Client: Which surface of the target does this antibody Fv cover? The target is a DUF2187 domain-containing protein from Acinetobacter.

Target: MELESTEDFLIGDTVVLDTAVLSATLKPFEGIYNVLEVYENTVCVLIELGTLTLNKKFVRHATVAELHAKRRLTEAEHAVAEVS

Starting design: VH: EVQLLESGGGLVQPGGSLRLSCAASGFLNDFDQTSWVRQAPGKGLEWVSSIFEIFGSIYYADSVKGRFTISRDNSKNTLYLQMNSLRAEDTAVYYCARAIYDDDSDNKFTIVWGQGTTVTVSS VL: QAVLTQPASLSASPGASASLTCTLRSGYNVGNLYIYWYQQKPGSPPQYLLRYLSDSSKQQGSGVPSRFSGSKDASANAGILLISGLQSEDEADYYCMILHSNVFVFGGGTKLTVL

Predicted structure:
């Protein structure tokens, strides 16, 4: 039995596109993005192309390491950043 | 460099159908955004439809919803626009556009346009 | 009401500057949107010039001269394309565009005349 993962988002939150749900080749969209609007199942974020309204499953909150690096990090990169 | 070439335009009667093609001379991938944009004679640019492959999402302008269908065939590097129930106001040059990721620059995206294909809807 | 409004025409002298505006309808916030700019000459497809969110988040199109730049006037809720050192080849139609909530929206375009 797995716990349901529900992530709440607020306007102004910093998020990244979640590679666990999207293709691992999301290099063009590796930025830290701000949530502009929040709806029941979607969020509006400003990505490099413009604003998109995305299903919440495509985003997660940026980690402290990602905020420092100013980009999405892989699992391996997170491990290195925590040791440093 | 990616180049886009549209084809399939022509003269068609109101209520008719056409399928436009946009061949790319480069790699189309899941993170590209590809679009159709049109320009009626003497008028400005109007967005028609886009595929955001990264999200599996397709969007249409209100003026074409239910009549036009955008699709891609990645094995042929080709974007399509199936246009049904054509009206006189659909007369335009139709451009294919692609947002291109440029890994070698600090600026991540640029947009490339084809040369256009002309659709004329007239009795 | 159009989402993006551009003046239909603008004239300026060679060597001067032109400031082209792209005003968003009430309900949109220019501060939250990339404003894209395109140049179109007669008989040619549009060419991408640049996009502008802020001084720290902007992009110049490949091969576009630095005399083209973007900015915003927040009090007017408008994007601005500045063309300095105007040359005769800058005479063209200029369109602004936004991507908002998964749809692209173009302005009506401004015809720039250099005389």
């Amino acid at each position: 039995m797995e716990l349901e993962s529900t992530e709440d988002f607020l306007i102004g939150d910093t998020v990244v596109l979640d590679t666990a749900v999207l293709s691992a080749t999301l290099k063009p969209f590796e930025g830290i993005y701000n949530v502009l609007e929040v709806y029941e199942n979607t969020v509006c974020v400003l990505i490099e192309l413009g604003t998109l309204t995305l299903n919440k499953k495509f985003v997660r909150h940026a980690t402290v390491a990602e905020l420092h690096a100013k980009r999405r990090l892989t699992e391996a990169e997170h491990a290195v950043a925590e040791v440093s | 460099e990616v180049q886009l070439l549209e084809s399939g335009g022509g003269l068609v009667q109101p209520g008719g159908s056409l399928r436009l093609s946009c061949a790319a001379s480069g790699f189309l991938n899941d993170f590209d955004q590809t679009s159709w944009v049109r320009q009626a004679p003497g008028k400005g640019l109007e967005w028609v439809s886009s595929i955001f492959e990264i999200f599996g999402s397709i969007y249409y302008a209100d003026s074409v919803k239910g009549r036009f269908t955008i699709s891609r065939d990645n094995s042929k590097n080709t974007l399509y626009l199936q246009m049904n129930s054509l009206r006189a106001e659909d007369t335009a040059v139709y451009y294919c556009a692609r947002a291109i990721y440029d890994d070698d620059s600090d600026n991540k995206f640029t947009i490339v346009w084809g040369q256009g294909t002309t659709v004329t809807v007239s009795s | 009401q159009a989402v993006l409004t551009q003046p239909a025409s603008l004239s300026a002298s060679p060597g001067a500057s032109a400031s082209l505006t792209c005003t968003l309808r009430s309900g949109y916030n220019v501060g939250n949107l990339y404003i894209y700019w395109y140049q179109q000459k007669p008989g040619s497809p549009p060419q991408y010039l640049l996009r502008y969110l802020s001084d720290s988040s902007k992009q110049q199109g490949s091969g576009v001269p630095s005399r083209f730049s973007g900015s915003k006037d927040a009090s007017a809720n408008a994007g601005i394309l500045l063309i300095s050192g105007l040359q005769s080849e800058d005479e063209a139609d200029y369109y602004c565009m936004i991507l908002h909530s998964n749809v692209f929206v173009f302005g009506g375009g401004t015809k720039l005349t250099v005389l």

Consultant: It covers a largely hydrophobic patch: the loop from L22 to F29, and the strands and turn from L46 to L54. Binder residues carry VH or VL, numbered sequentially along each chain; unlabelled residues are the target's. All structures and binding effects here are computed predictions, not laboratory measurements.

Client: The first round combines VH F55Y and VH Y101T. VH F55 rests against L17, L22, L52 and L54, and VH Y101 against P28. Does the variant bind less well than the start?

Consultant: Yes, less well in the prediction, with no reliable pose. A hydroxyl among leucines or a ring lost from P28 could be responsible.

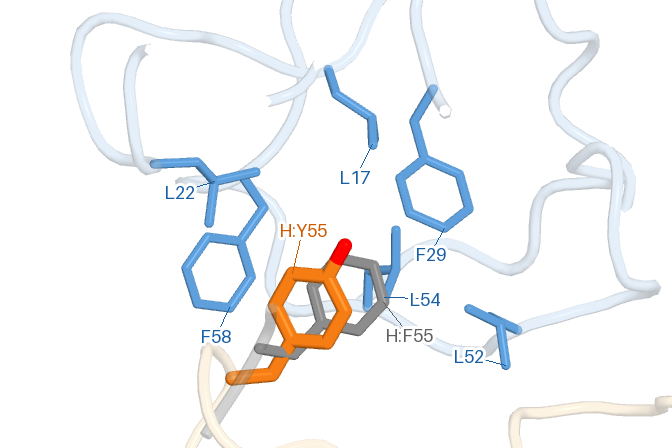
VH F55Y overlaid on the earlier pose near L17, L22, L52 and L54, with the old side chain gray, the new orange and target residues blue. Dashes in these pictures mark polar contacts in a single prediction; only those that persist from model to model count as bonds in the text.

Client: VL L99 contacts L49, G50 and the T51 backbone; VL N102 contacts L52 and hydrogen-bonds to the T53 backbone. Do VL L99H and VL N102I together favour or disfavour binding?

Consultant: Neither, as modelled. Histidine adds a hydrogen bond to the T51 backbone while isoleucine loses the T53 bond, perhaps an even trade.

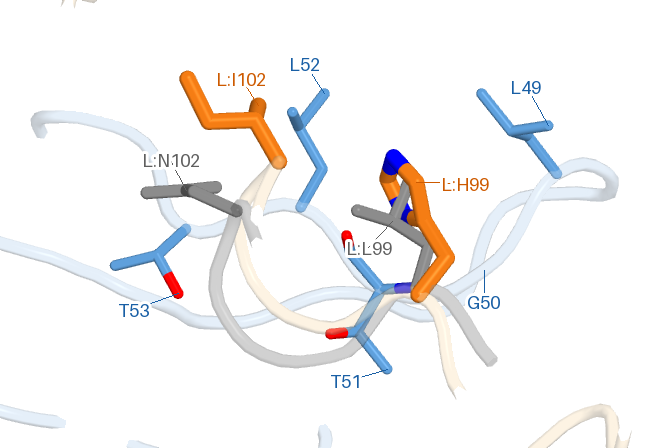
VL L99H and VL N102I beside L49 to T53.

Client: VH F31 lies against P28. Does VH F31V make a weaker binder?

Consultant: No, predicted binding is about unchanged. Valine reaches P28 and F29, so a ring seems unnecessary here.

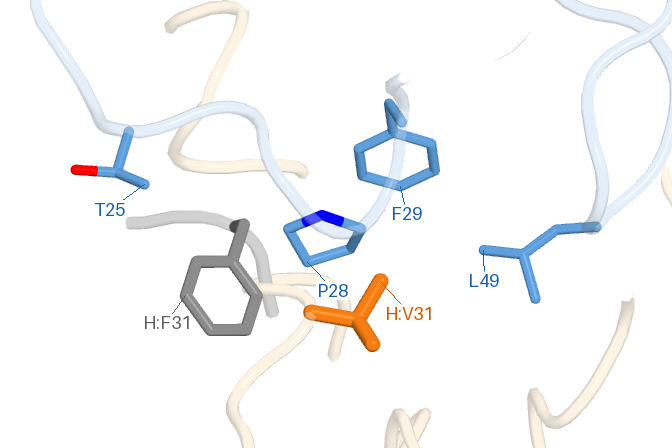
VH F31V near P28 and F29.

Client: VH I54, in CDR-H2, touches L26. Does the VH I54L variant bind less well?

Consultant: No, it is predicted to bind better and becomes the running best. Leucine keeps L26 and adds F29, possibly because it branches farther from the backbone.

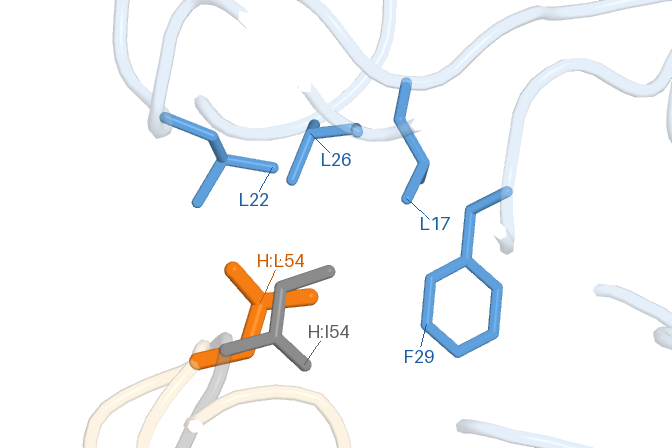
VH I54L near L26 and F29.

Client: VH F31 now touches P28 and F29. Does VH F31Y favour or disfavour binding?

Consultant: It does neither in the prediction and is not kept. The same contacts remain, suggesting the hydroxyl is tolerated.

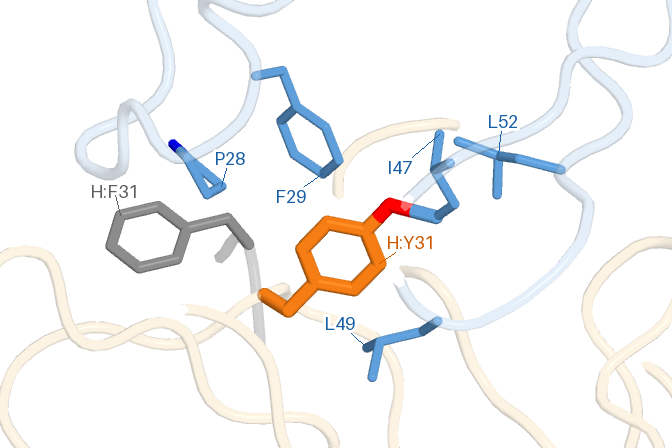
VH F31Y near P28 and F29.

Client: VH F55 sits among its leucines and F58. Does VH F55V weaken binding?

Consultant: Yes, predicted binding is weaker. Valine retains only L54 and is probably too short to fill this hydrophobic cluster.

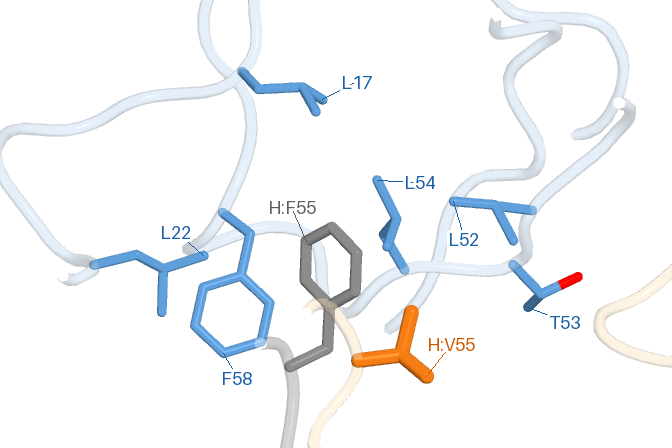
VH F55V near L17, L22, L52, L54 and F58.

Client: In CDR-H3, VH D106 has no lasting target contact and VH K108 grazes E48. With VH D106Y and VH K108H, does the design bind less well?

Consultant: Yes, far less well by prediction, and its placement is uncertain. The sparse original contacts don't explain so large a drop.

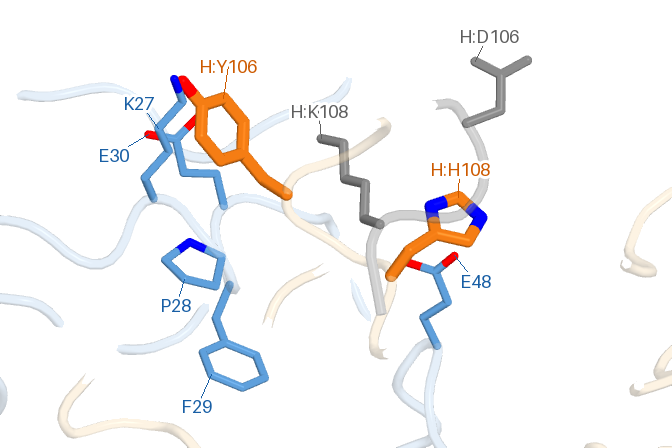
VH D106Y and VH K108H overlaid on the earlier pose near K27 and E48.

Client: At those same peripheral positions, do VH D106K and VH K108Y favour or disfavour binding?

Consultant: Together they disfavour modelled binding, again without a dependable pose. The original charged pair may support the loop's shape.

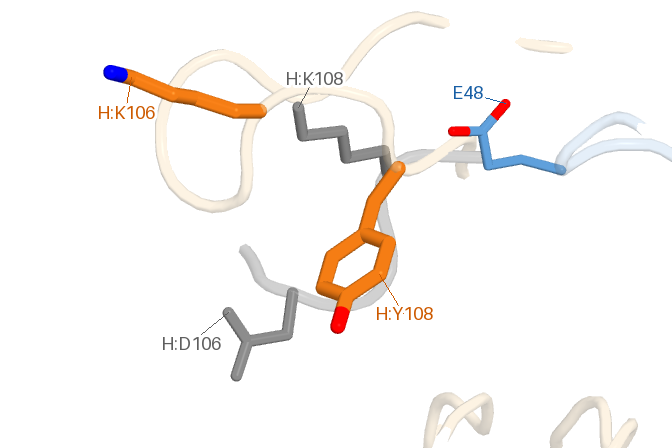
VH D106K and VH K108Y with E48.

Client: VL Y34 lies against L46 and E48, and VL H100 hydrogen-bonds to T51. Do VL Y34L and VL H100Q make a weaker binder?

Consultant: Yes, a far weaker one is predicted, with no trustworthy geometry. Lost ring packing, a disturbed hydrogen bond or both could explain it.

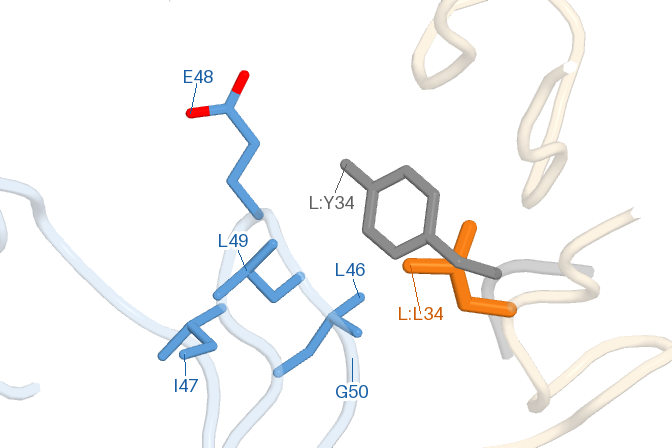
VL Y34L overlaid on the earlier pose near L46 and E48.

Client: VH Y101 covers K27 and P28, while the framework residue VL R51 brushes E48. Does a variant with VH Y101E and VL R51Y bind less well than the running best?

Consultant: Yes, far less well as computed, with the pose unresolved. Uncovering P28 or removing a positive charge near E48 may hurt, but this round cannot separate them.

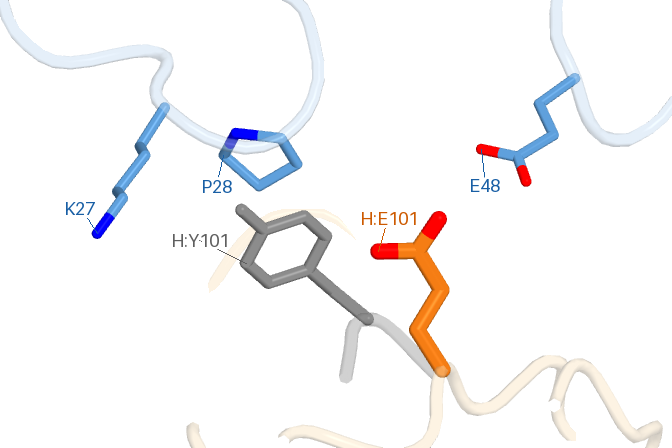
VH Y101E overlaid on the earlier pose near K27 and P28.

Client: VL S101, in CDR-L3, hydrogen-bonds to T53 and, through its backbone, to T51. Does VL S101N favour or disfavour binding?

Consultant: Neither, according to the prediction. Asparagine preserves those bonds, so another small polar side chain apparently serves.

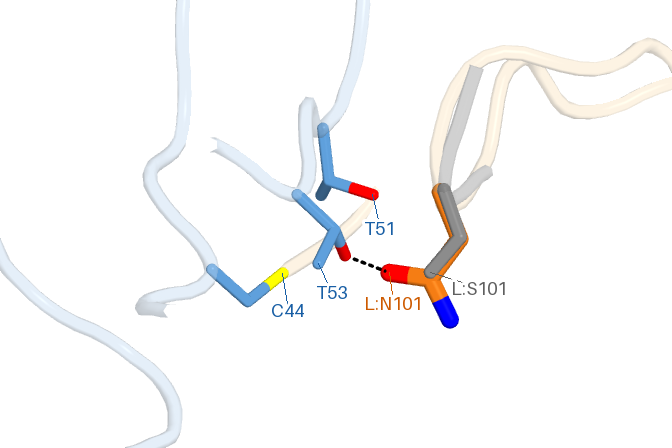
VL S101N near T51 and T53.

Client: VH F55 fills the leucine cluster and VL R51 skims E48. Does pairing VH F55V with VL R51Y weaken binding?

Consultant: Yes, modelled binding is weaker, and no pose is convincing. The valine hurts on its own, so it may account for this.

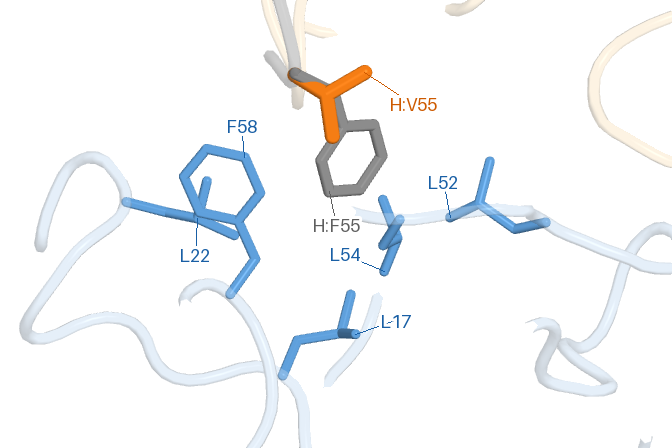
VH F55V with L17, L22, L52 and L54.

Client: Next, VH F55V at that cluster comes with VL S101Q, where serine bonds to T51 and T53. Does this bind less well?

Consultant: Yes, less well in the model. Valine only grazes T53 and L54, and glutamine keeps the T51 bonds but loses T53. Again, the valine may be enough to explain it.

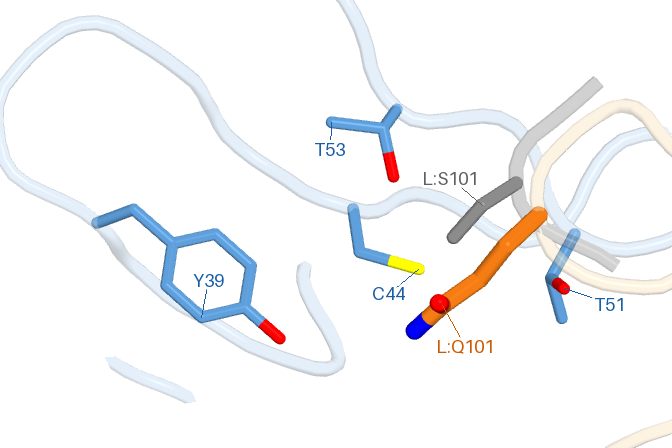
VL S101Q near T51 and T53.

Client: VH F31 and VH F109 both touch P28 and F29, the latter also E48 and L49. Do VH F31Y and VH F109W favour or disfavour binding?

Consultant: They favour predicted binding, and both enter the running best. Each keeps P28 and F29, and the tryptophan still meets L49, now joined by VH I111. Since VH F31Y alone is neutral, the gain probably involves tryptophan's broader ring bridging loop and turn.

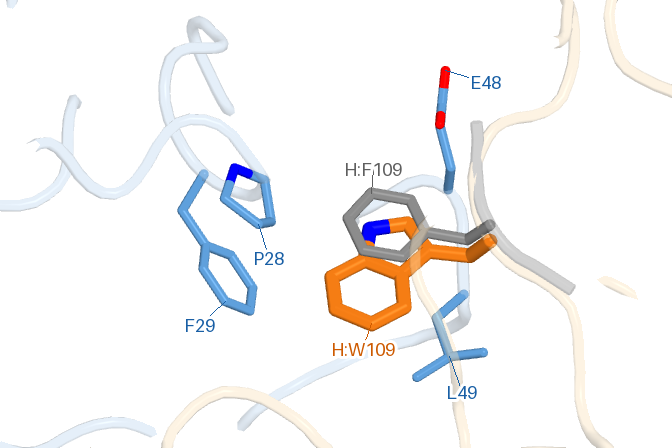
VH F109W near P28, F29, E48 and L49.

Client: VH D103 forms a salt bridge with K27. Does VH D103E make a weaker binder?

Consultant: No, expected binding is about the same, and aspartate stays. Glutamate keeps the bridge, so charge seems to matter more than length.

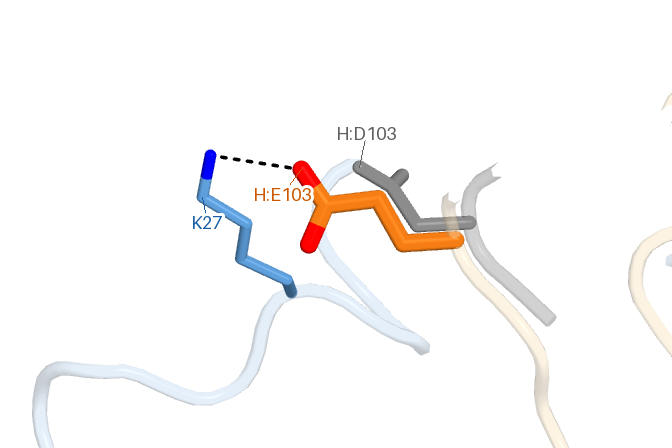
VH D103E beside K27.

Client: VL S101 and VL N102 hydrogen-bond to T51 and T53, and the latter touches L52. With VL S101L and VL N102W, does the design bind less well?

Consultant: Yes, less well by prediction. Leucine reaches C44 and the T51 bonds survive, but the T53 bonds vanish. VH F52 and VH F55 also lose L52, suggesting the added bulk disturbs neighbouring packing.

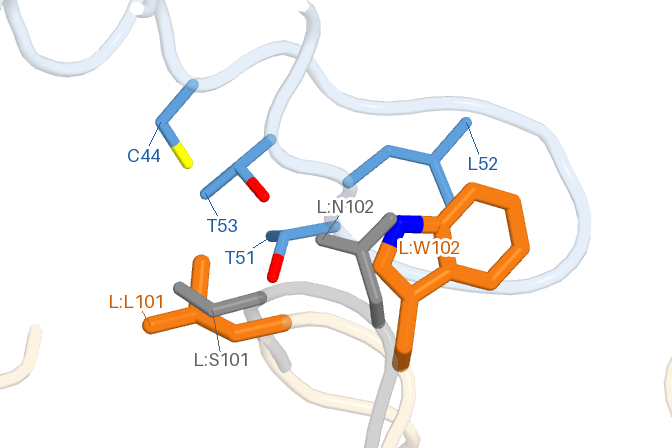
VL S101L and VL N102W near C44 and T51 to T53.

Client: VH L54 contacts L22, L26 and F29, while VL L33, in CDR-L1, just reaches T51. Do VH L54I and VL L33E favour or disfavour binding?

Consultant: The pair favours computed binding and becomes the running best. Isoleucine holds only L26, and glutamate merely brushes T51, so the contacts don't explain the gain. Leucine's earlier advantage hints at VL L33E as the cause, but no round isolates that mutation.

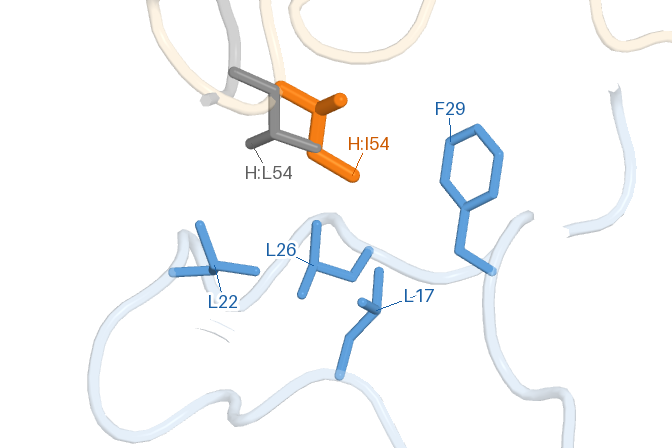
VH L54I near L22, L26 and F29.

Client: Neither VH D30 nor VH Y59 consistently touches the target. Do VH D30F and VH Y59F weaken binding?

Consultant: Yes, predicted binding is weaker. Neither phenylalanine engages the target, yet VH Y31 loses F29 and VH F55 loses L52, suggesting an indirect shift in the loops.

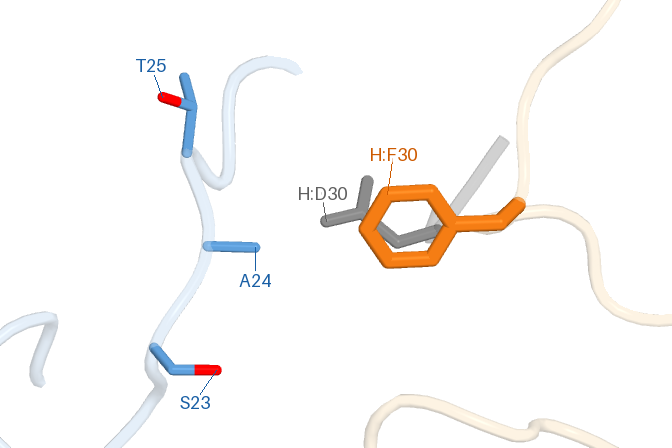
VH D30F with S23, A24 and T25.

Client: Which design ranks highest overall?

Consultant: The one differing from the start by VH F31Y, VH F109W and VL L33E, with VH I54 restored. Its predicted binding is far better than the start's, though confidence in the modelled interface is moderate.

Final design: VH: EVQLLESGGGLVQPGGSLRLSCAASGFLNDYDQTSWVRQAPGKGLEWVSSIFEIFGSIYYADSVKGRFTISRDNSKNTLYLQMNSLRAEDTAVYYCARAIYDDDSDNKWTIVWGQGTTVTVSS VL: QAVLTQPASLSASPGASASLTCTLRSGYNVGNEYIYWYQQKPGSPPQYLLRYLSDSSKQQGSGVPSRFSGSKDASANAGILLISGLQSEDEADYYCMILHSNVFVFGGGTKLTVL

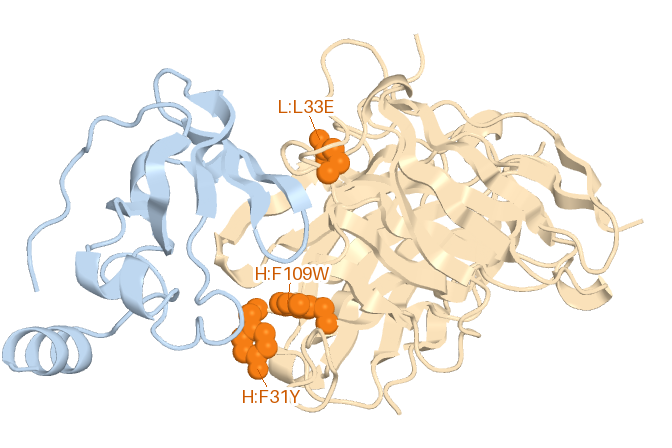
The final complex, with the target pale blue, the binder pale orange and side chains that differ from the start as orange spheres.

Client: What does this target want from a binder?

Consultant: The predictions favour large aromatic side chains on its hydrophobic patches: VH F55 in the leucine cluster and VH W109 across P28, F29 and L49. VH position 54 suits an aliphatic residue against L26, with leucine ahead in the only direct comparison, while VH position 31 accepts valine, phenylalanine or tyrosine.

Around that core, they favour keeping an acid at VH position 103 facing K27, and small polar residues at VL positions 101 and 102 along the strand from T51 to T53. Support for VH Y101, VL E33, VL Y34, VL R51 and VL H100 is less certain, because it comes from paired mutations.

They argue against shrinking VH F55, crowding CDR-L3 with bulky hydrophobic residues, or replacing VH D106 and VH K108 together. Even residues with little target contact can be costly to change in the modelled complex.